# Fitting a nanobody to the strands and loops of a DUF3168 protein

The site on this DUF3168 domain-containing protein poses a mixed chemical problem. Its strands and a neighboring loop expose aliphatic side chains among tyrosines, a histidine and an arginine, so a binder must cover greasy surface without leaving buried polar groups unpaired. Every structure and binding effect described here is computed, and none is measured.

Target sequence: MEILKNVISELKQQLKISVYHHYSPNNRDFPNIVYSVISDTPGLHGDDKELNSNITIRLYVITKDGVYYELQKAINNIMVNLGFSRGQSAELTQDSYKVKTLDFKISI

Starting nanobody: QVQLVESGGGLVQPGRSLRLSCAASGYSGLILLMAWYRQAPGKQRELVASIYIDGLAEYADSVKGRFTISRDNGKNTVYLQMNSLKPEDTAVYYCNVDSSDYWGQGTQVTVSS

Predicted starting complex, target first:
Amino acid sequence: MEILKNVISELKQQLKISVYHHYSPNNRDFPNIVYSVISDTPGLHGDDKELNSNITIRLYVITKDGVYYELQKAINNIMVNLGFSRGQSAELTQDSYKVKTLDFKISI
Amino acid sequence: QVQLVESGGGLVQPGRSLRLSCAASGYSGLILLMAWYRQAPGKQRELVASIYIDGLAEYADSVKGRFTISRDNGKNTVYLQMNSLKPEDTAVYYCNVDSSDYWGQGTQVTVSS
Repeated sequence: MEILKNVISELKQQLKISVYHHYSPNNRDFPNIVYSVISDTPGLHGDDKELNSNITIRLYVITKDGVYYELQKAINNIMVNLGFSRGQSAELTQDSYKVKTLDFKISI
Repeated sequence: QVQLVESGGGLVQPGRSLRLSCAASGYSGLILLMAWYRQAPGKQRELVASIYIDGLAEYADSVKGRFTISRDNGKNTVYLQMNSLKPEDTAVYYCNVDSSDYWGQGTQVTVSS
């Protein structure tokens, strides 16, 4: 998915942090971002022949100190510049880790 | 050291249910993604279901509607509720955390008349 490659590239380059798919490595590289793609378009077959999808990307922003303000602001600016609109967000904690979820939506 | 202990497998008749559990221990760090894989004799290990720390779940097409993945973040434990079991679900089931190279011994599920 070309837009996804653009998202990953821009996040890495502008934020200078690691961006992963599906997992966060067991290391000390914080903050970092893990992303997952959530599609709300029925019938997306994974064949890549479908277009005109409503795409939702969920970013898991992972920190140990729970300080997100400047990072979230930067992420929002990057994603909006790429054509996404902001969706819901939430915070959660597991052990000493703080995770902020940020949803971004685009129609393509 | 990371240890993954799967349990809950067994021999059941078609149409019945099983609930698998997997506890992860010795893992230092956040477990963002937990998953179940299965491997049938002569086949490659395949992803069955995965679940993120916030409950976002994904399923293989072959199990959608029949299997439900869940997790207990306080116990670092992942579950697989398997309903309406079919003979083709027969496999050794493995859990995995964060797409790591760590694997347990798995738990055998056999669906047979």

Numbering runs sequentially along each chain, without an antibody scheme. Of the nanobody's binding loops, CDR1 initially sets Leu30 and Leu32 against aliphatic and aromatic surface, CDR2 pairs Asp54 with target Arg58, and CDR3 leans on target Tyr23. All mutations are in the nanobody, and each mutant is compared with the parent sequence, meaning the best design so far.

## CDR2 and the target's strands

Leu33His, Asp54Trp and Asp98Leu together are predicted to be strongly deleterious. In the parent sequence, Leu33 touches target His22, Asp98 touches target Tyr23, and Asp54 makes a salt bridge to target Arg58 and a hydrogen bond to target Tyr60. Tryptophan cannot replace that charge pairing, a plausible cost, but the mutant has no reliable placement in which to check this.

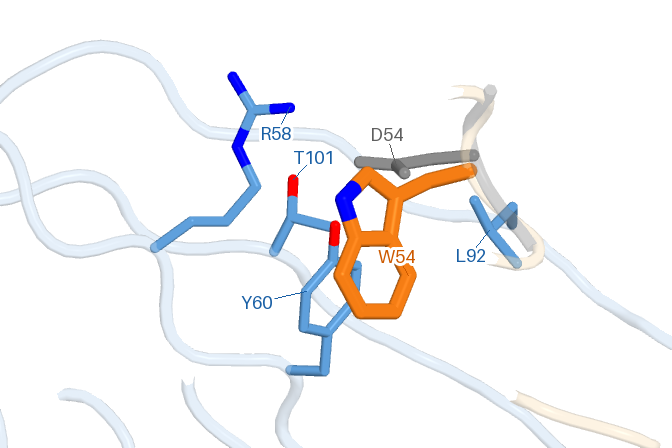
Asp54Trp overlaid on the parent's pose, with the old side chain gray, the new one orange, and target Arg58, Tyr60, Leu92 and Thr101 blue. In every panel, a dashed line is a polar contact in that particular model; some don't hold up in repeat predictions, and the text doesn't count them.

Tyr52His, on its own, is predicted to boost binding and enters the parent sequence. The tyrosine hydrogen-bonds to target His22 and lies against target Ser36 and Tyr60, whereas the histidine hydrogen-bonds to target Tyr60. The nanobody shifts: its Gly29 gains a backbone hydrogen bond to target Asp95, while its Asp54 loses hold of target Tyr60. The smaller ring may let the loops settle more comfortably.

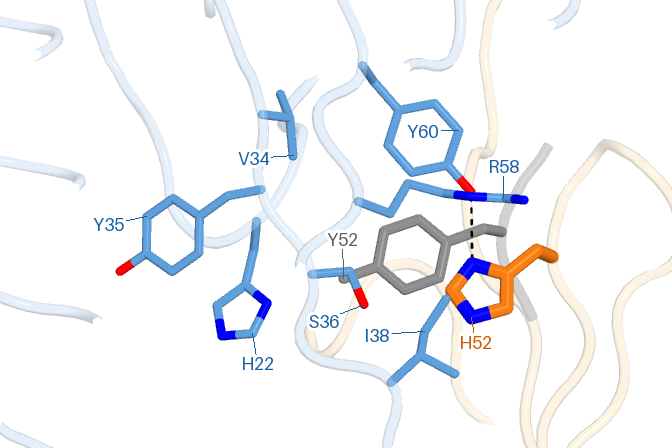
Tyr52His among target His22, Ser36, Ile38, Arg58 and Tyr60.

The mutant carrying Tyr27Arg, Leu56Asp and Ser99Thr scores far below the parent sequence. The original residues rest on target Pro25, Ile38 and His22, respectively, and the new ones cannot be located with confidence. Burying aspartate against an isoleucine would strip water from a charge without compensation, which may contribute.

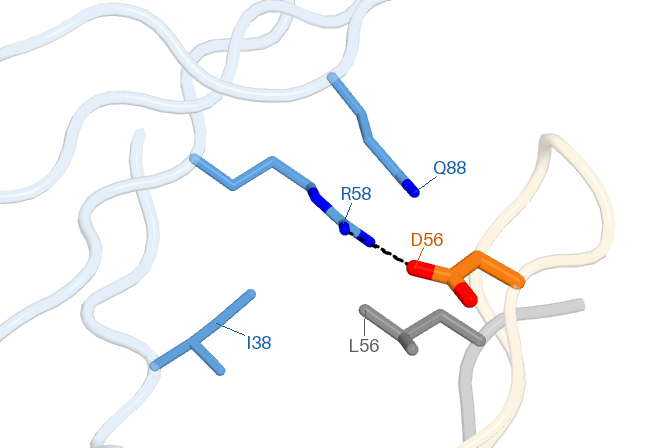
Leu56Asp near target Ile38, Arg58 and Gln88.

## The middle of CDR1

Combining Leu30Phe, Leu56Asp and Asp98Leu gives a much poorer predicted binder. Leu30 normally nestles among target Tyr23, Ile62, Gln94, Tyr97 and Val99, while Leu56 covers target Ile38 and Asp98 meets target Tyr23. No dependable complex emerges, so crowding by the phenyl ring and a misplaced charge at position 56 remain only possibilities.

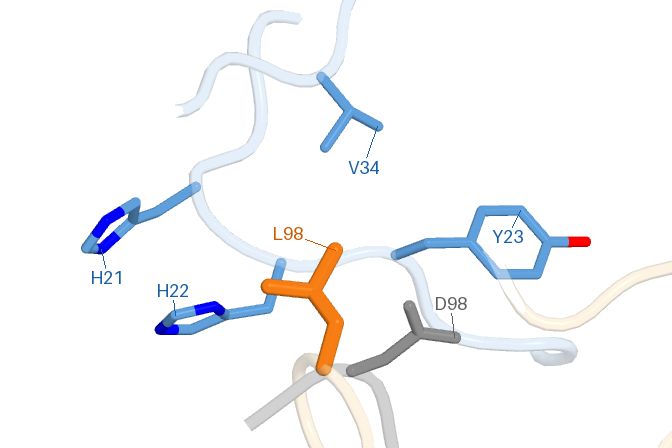
Asp98Leu superimposed on the parent's pose, beside target His21, His22, Tyr23 and Val34.

Gly29Phe, Glu58Arg and Asp98Asn are predicted to diminish binding sharply. Phe29 leans on target Tyr23 in place of glycine's backbone bond to target Asp95, while positions 58 and 98 keep their partners, target Ile38 and Tyr23. The nanobody moves, bringing its Ile53 onto target Leu92 but pulling its Tyr27 off target Pro25 and its Leu30 off target Tyr23 and Val99. The new contacts apparently fail to repay the disturbance to CDR1.

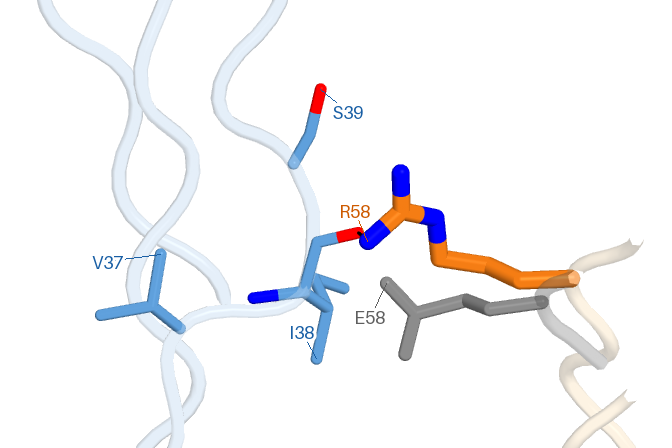
Glu58Arg alongside target Val37, Ile38 and Ser39.

With Gly29Glu, Leu30Pro and Ser99Thr, the design scores far below the parent sequence. Glu29 trades the backbone bond to target Asp95 for a salt bridge with target Arg28 and contact with target Tyr97, and Thr99 adds a hydrogen bond to its existing neighbor, target His22. Pro30, however, retains only target Gln94 and Tyr97 from leucine's surroundings. Exposed polar bonds may be a poor exchange for hydrophobic burial.

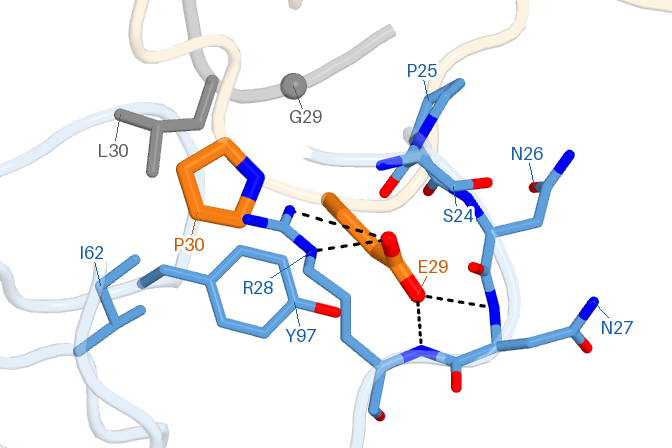
Leu30Pro and Gly29Glu with target Ser24, Pro25, Arg28, Ile62 and Tyr97.

The set Ser28Pro, Gly29Pro and Ile31Ser is predicted to be highly deleterious. Ser28 and Ile31 only graze target Asp95 and Gln94, respectively, while Gly29 bonds to target Asp95 through the backbone. The mutant's position is uncertain. Proline restricts backbone angles and lacks an amide hydrogen, so consecutive prolines could distort the loop.

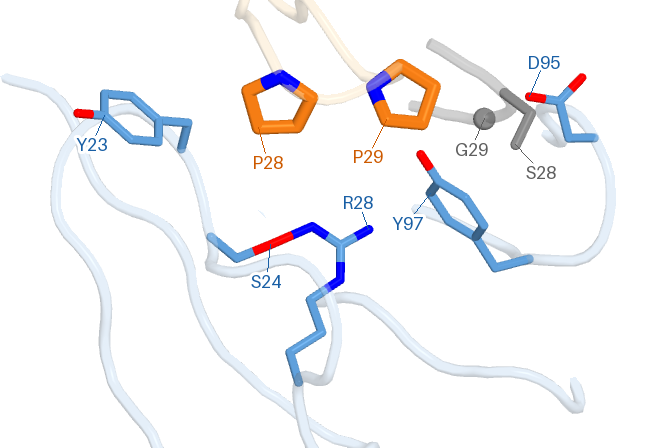
Gly29Pro and Ser28Pro near target Tyr23, Ser24, Arg28, Asp95 and Tyr97.

## Along the target's His22 loop

Ser28Thr, Leu33Tyr and His52Leu yield a much better predicted binder, and all three join the parent sequence. Leu33 has no steady partner by this stage, but Tyr33 lies against target His22 and shares a main-chain hydrogen bond with it. Leu52 gives up histidine's bond to target Tyr60 and rests on target Ser36. Position 28 stays peripheral, now skimming target Tyr23, Asn26 and Tyr97.

Elsewhere in CDR1, Tyr27 moves from target Pro25 to Tyr23, and Gly29 switches its backbone bond from target Asp95 to Tyr23. The nanobody's Leu30 leaves target Tyr23 and pairs its main chain with that of target Ser24. This closer backbone pairing plausibly drives the gain, although no single mutation can take the credit.

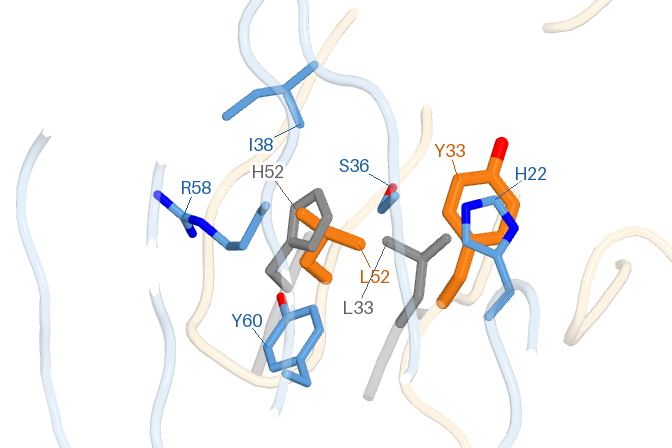
His52Leu and Leu33Tyr facing target His22, Ser36, Ile38, Arg58 and Tyr60.

Introducing Tyr27Asn, Leu30His and Ser99Pro is predicted to diminish binding greatly. In the parent sequence, Tyr27 meets target Tyr23, Leu30's side chain lies against target Gln94 and Tyr97, and Ser99 hydrogen-bonds to target His22. The mutant gives no trustworthy geometry, and losing the large ring, the aliphatic group or the serine hydroxyl could each matter.

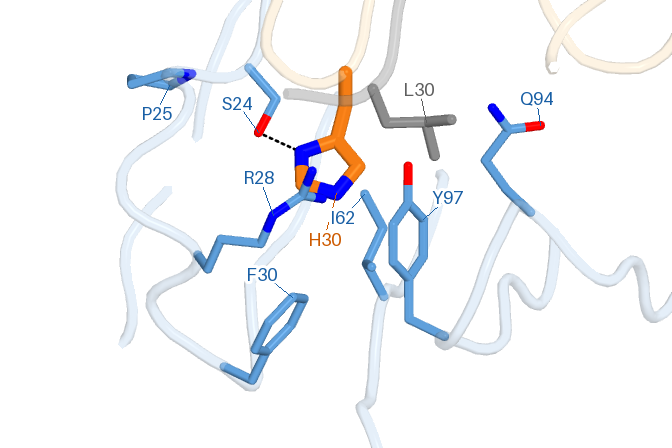
Leu30His amid target Ser24, Pro25, Ile62, Gln94 and Tyr97.

Leu32Asn, Tyr33Ile and Leu52Gln make a far poorer predicted binder. Leu32 pairs with the backbone of target His22 and sits among target Tyr23, Val34 and Tyr60, while Tyr33 covers target His22 and Leu52 covers target Ser36. The new contacts are unresolved, but water-loving amides seem ill suited to this largely nonpolar center.

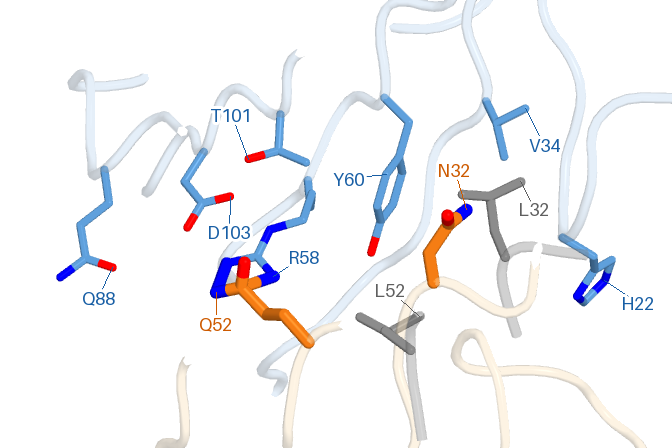
Leu32Asn and Leu52Gln with target His22, Val34, Arg58 and Tyr60.

A mutant with Tyr33Phe, Leu52Glu and Ser99Gly scores far below the parent sequence. It removes hydroxyls from both Tyr33 and Ser99, neighbors of target His22, and puts a charge where leucine meets target Ser36. Without a credible bound arrangement, the cause stays open.

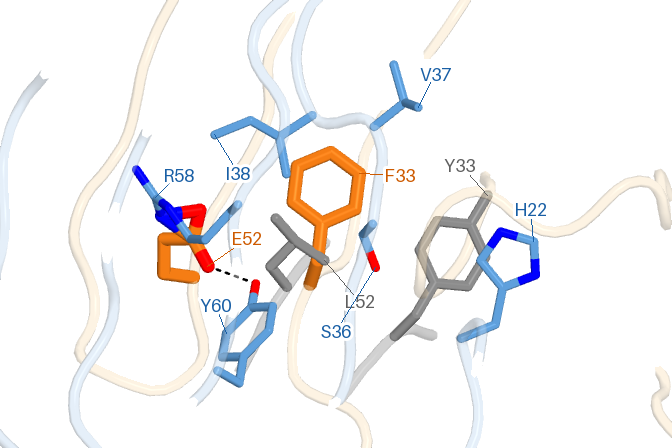
Leu52Glu and Tyr33Phe beside target His22, Ser36, Ile38, Arg58 and Tyr60.

Together, Gly29Tyr, Tyr33Phe and Glu58Asp are predicted to be strongly deleterious. Tyr29 merely brushes target Tyr97, losing glycine's bond to target Tyr23. Phe33 still touches target His22 but lacks the main-chain bond, and Asp58 loses faint contacts with target Ile38 and Ser39. The nanobody's Tyr27 and Ile31 also leave target Tyr23, and its Leu30 unpairs from target Ser24. This loosening of CDR1 seems to outweigh new contacts from Leu52 to target Tyr60 and from framework Asn73 to target Gln94.

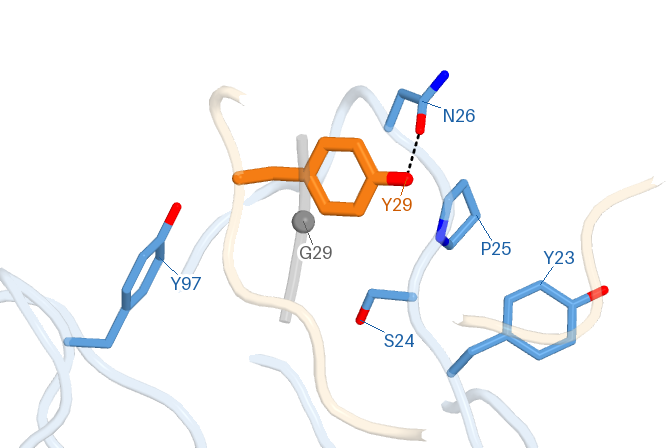
Gly29Tyr near target Tyr23, Ser24, Pro25, Asn26 and Tyr97.

Tyr33Leu, Ala57Thr and Glu58Asn produce a much poorer predicted binder. Leu33 stays against target His22 without the main-chain bond, position 57 has no lasting contact before or after, and Asn58 loses glutamate's light touch on target Ile38 and Ser39. Tyrosine may help align the backbone, but these modest changes do not fully explain so large a drop.

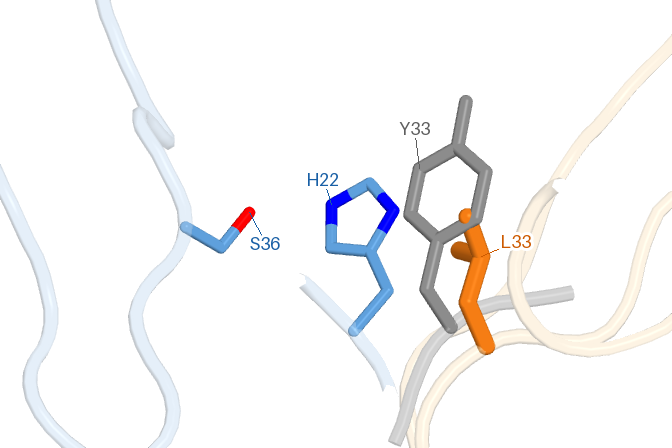
Tyr33Leu next to target His22 and Ser36.

The combination of Gly29Thr, Leu30Val and Tyr33Glu is predicted to diminish binding severely. The parent's residues make backbone hydrogen bonds with target Tyr23, Ser24 and His22, respectively, and the mutant cannot be placed reliably. Threonine and valine branch close to the main chain and may disfavor the shape this pairing needs, while glutamate replaces a ring with a charge.

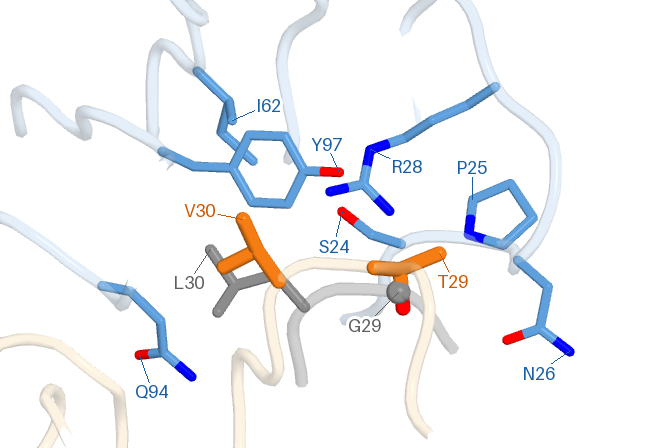
Leu30Val and Gly29Thr with target Ser24, Pro25, Ile62, Gln94 and Tyr97.

## Where the loop meets the strands

Leu32Ile, Leu56Met and Asp98Ile are predicted to be beneficial and are carried into the parent sequence. Ile32 keeps the main-chain bond to target His22 and the contacts with target Val34 and Tyr60, though it lets go of target Tyr23. Met56 stays on target Ile38, which the nanobody's Leu52 now also reaches. Ile98 covers target His22 and Tyr23 as aspartate does, but has no charge to bury. With partners so little changed, a better nonpolar fit is a reasonable inference for the group.

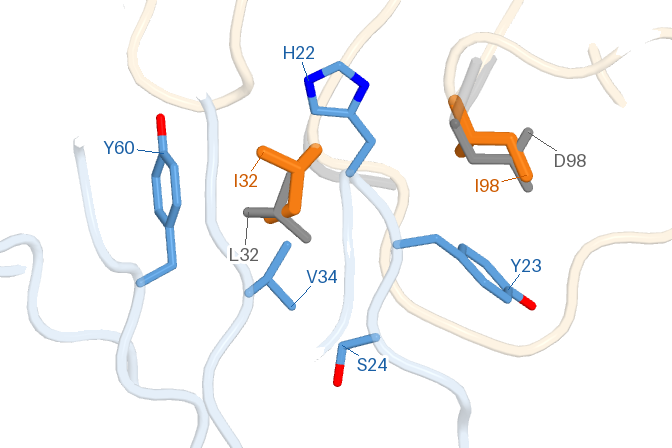
Leu32Ile and Asp98Ile among target His22, Tyr23, Ser24, Val34 and Tyr60.

With Leu30Ile, Ile32Leu and Tyr59His, the mutant scores far below the parent sequence. Leu30 and Ile32 pair with the backbones of target Ser24 and His22, whereas Tyr59 only skims target Gly43 and Leu44. No convincing complex is obtained. Since earlier parents accommodate Leu32, suspicion leans toward the altered branching at position 30, though the other mutations cannot be cleared.

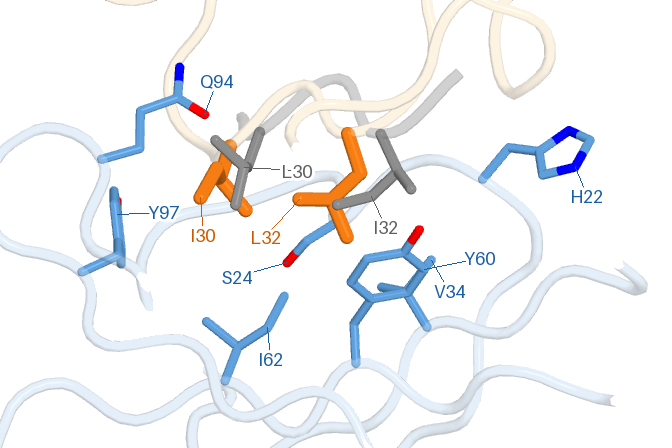
Leu30Ile and Ile32Leu facing target His22, Ser24, Val34, Tyr60, Gln94 and Tyr97.

Leu52Ser alone is predicted to be highly deleterious. Leucine spans target Ser36 and Ile38, and with serine the nanobody has no well-defined placement. Serine is probably too small to fill this space. Because histidine scores above tyrosine here, and glutamine and glutamate appear only in poorer mutants, the position seems to favor moderate, compact bulk over a large ring or a flexible polar chain.

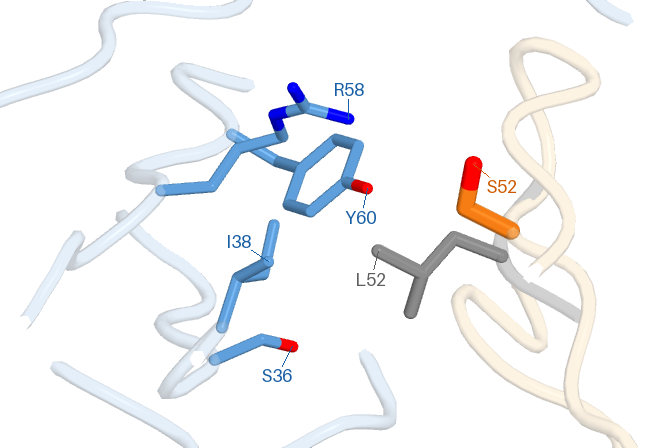
Leu52Ser beside target Ser36, Ile38, Arg58 and Tyr60.

Tyr33Phe, Asp54Glu and Ser99Tyr give a far poorer predicted binder. In the parent sequence, Tyr33 rests on target His22, Ser99 hydrogen-bonds to that histidine, and Asp54 engages both target Arg58 and Tyr60. A longer acid could upset that geometry, and a ring at position 99 could crowd the histidine, but the mutant's structure is too uncertain to tell.

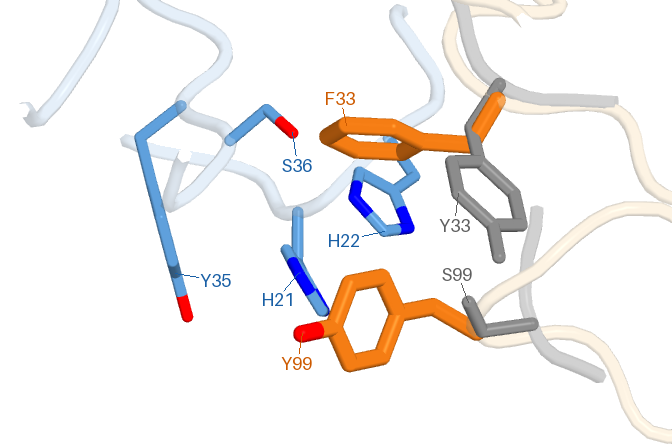
Ser99Tyr and Tyr33Phe overlaid on the parent's pose, with target His21, His22, Tyr35 and Ser36.

## The whole interface

The best design overall carries Ser28Thr, Leu32Ile, Leu33Tyr, Tyr52Leu, Leu56Met and Asp98Ile. It is a much better predicted binder than the starting nanobody, and its interface is modelled with confidence.

Final sequence: QVQLVESGGGLVQPGRSLRLSCAASGYTGLIIYMAWYRQAPGKQRELVASILIDGMAEYADSVKGRFTISRDNGKNTVYLQMNSLKPEDTAVYYCNVISSDYWGQGTQVTVSS

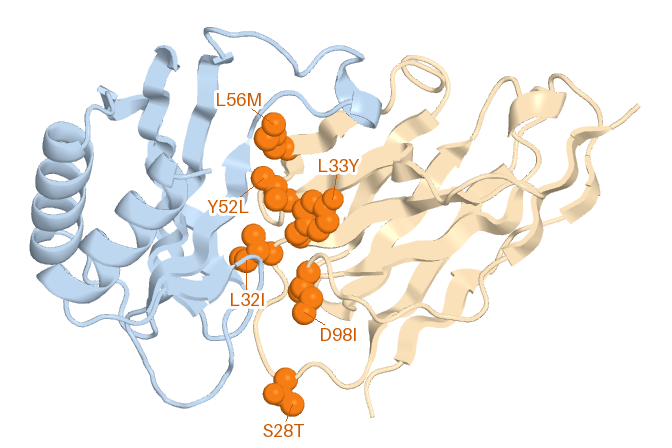
The final complex, with the target pale blue, the nanobody pale orange and the side chains that differ from the start as orange spheres.

The predictions favor a CDR1 that lies along target His22, Tyr23 and Ser24, held by backbone hydrogen bonds from the nanobody's Thr28, Gly29, Leu30 and Ile32. The preferred residues are glycine at 29, leucine at 30 against target Gln94 and Tyr97, an aliphatic group at 32 against target Val34 and Tyr60, and tyrosines at 27 and 33. In CDR3, nonpolar Ile98 and small, hydrogen-bonding Ser99 suit the same target loop.

On the strands, the predictions favor medium-sized hydrophobic side chains at nanobody positions 52 and 56 around target Ile38, with a short acid at 54 for target Arg58 and Tyr60. They disfavor prolines or added bulk in the middle of CDR1, charges or amides in place of the interface's aliphatic residues, replacement of Tyr33, and a very small side chain at 52. Only position 52 is tested in isolation, so the other preferences are inferences from mutations made in groups.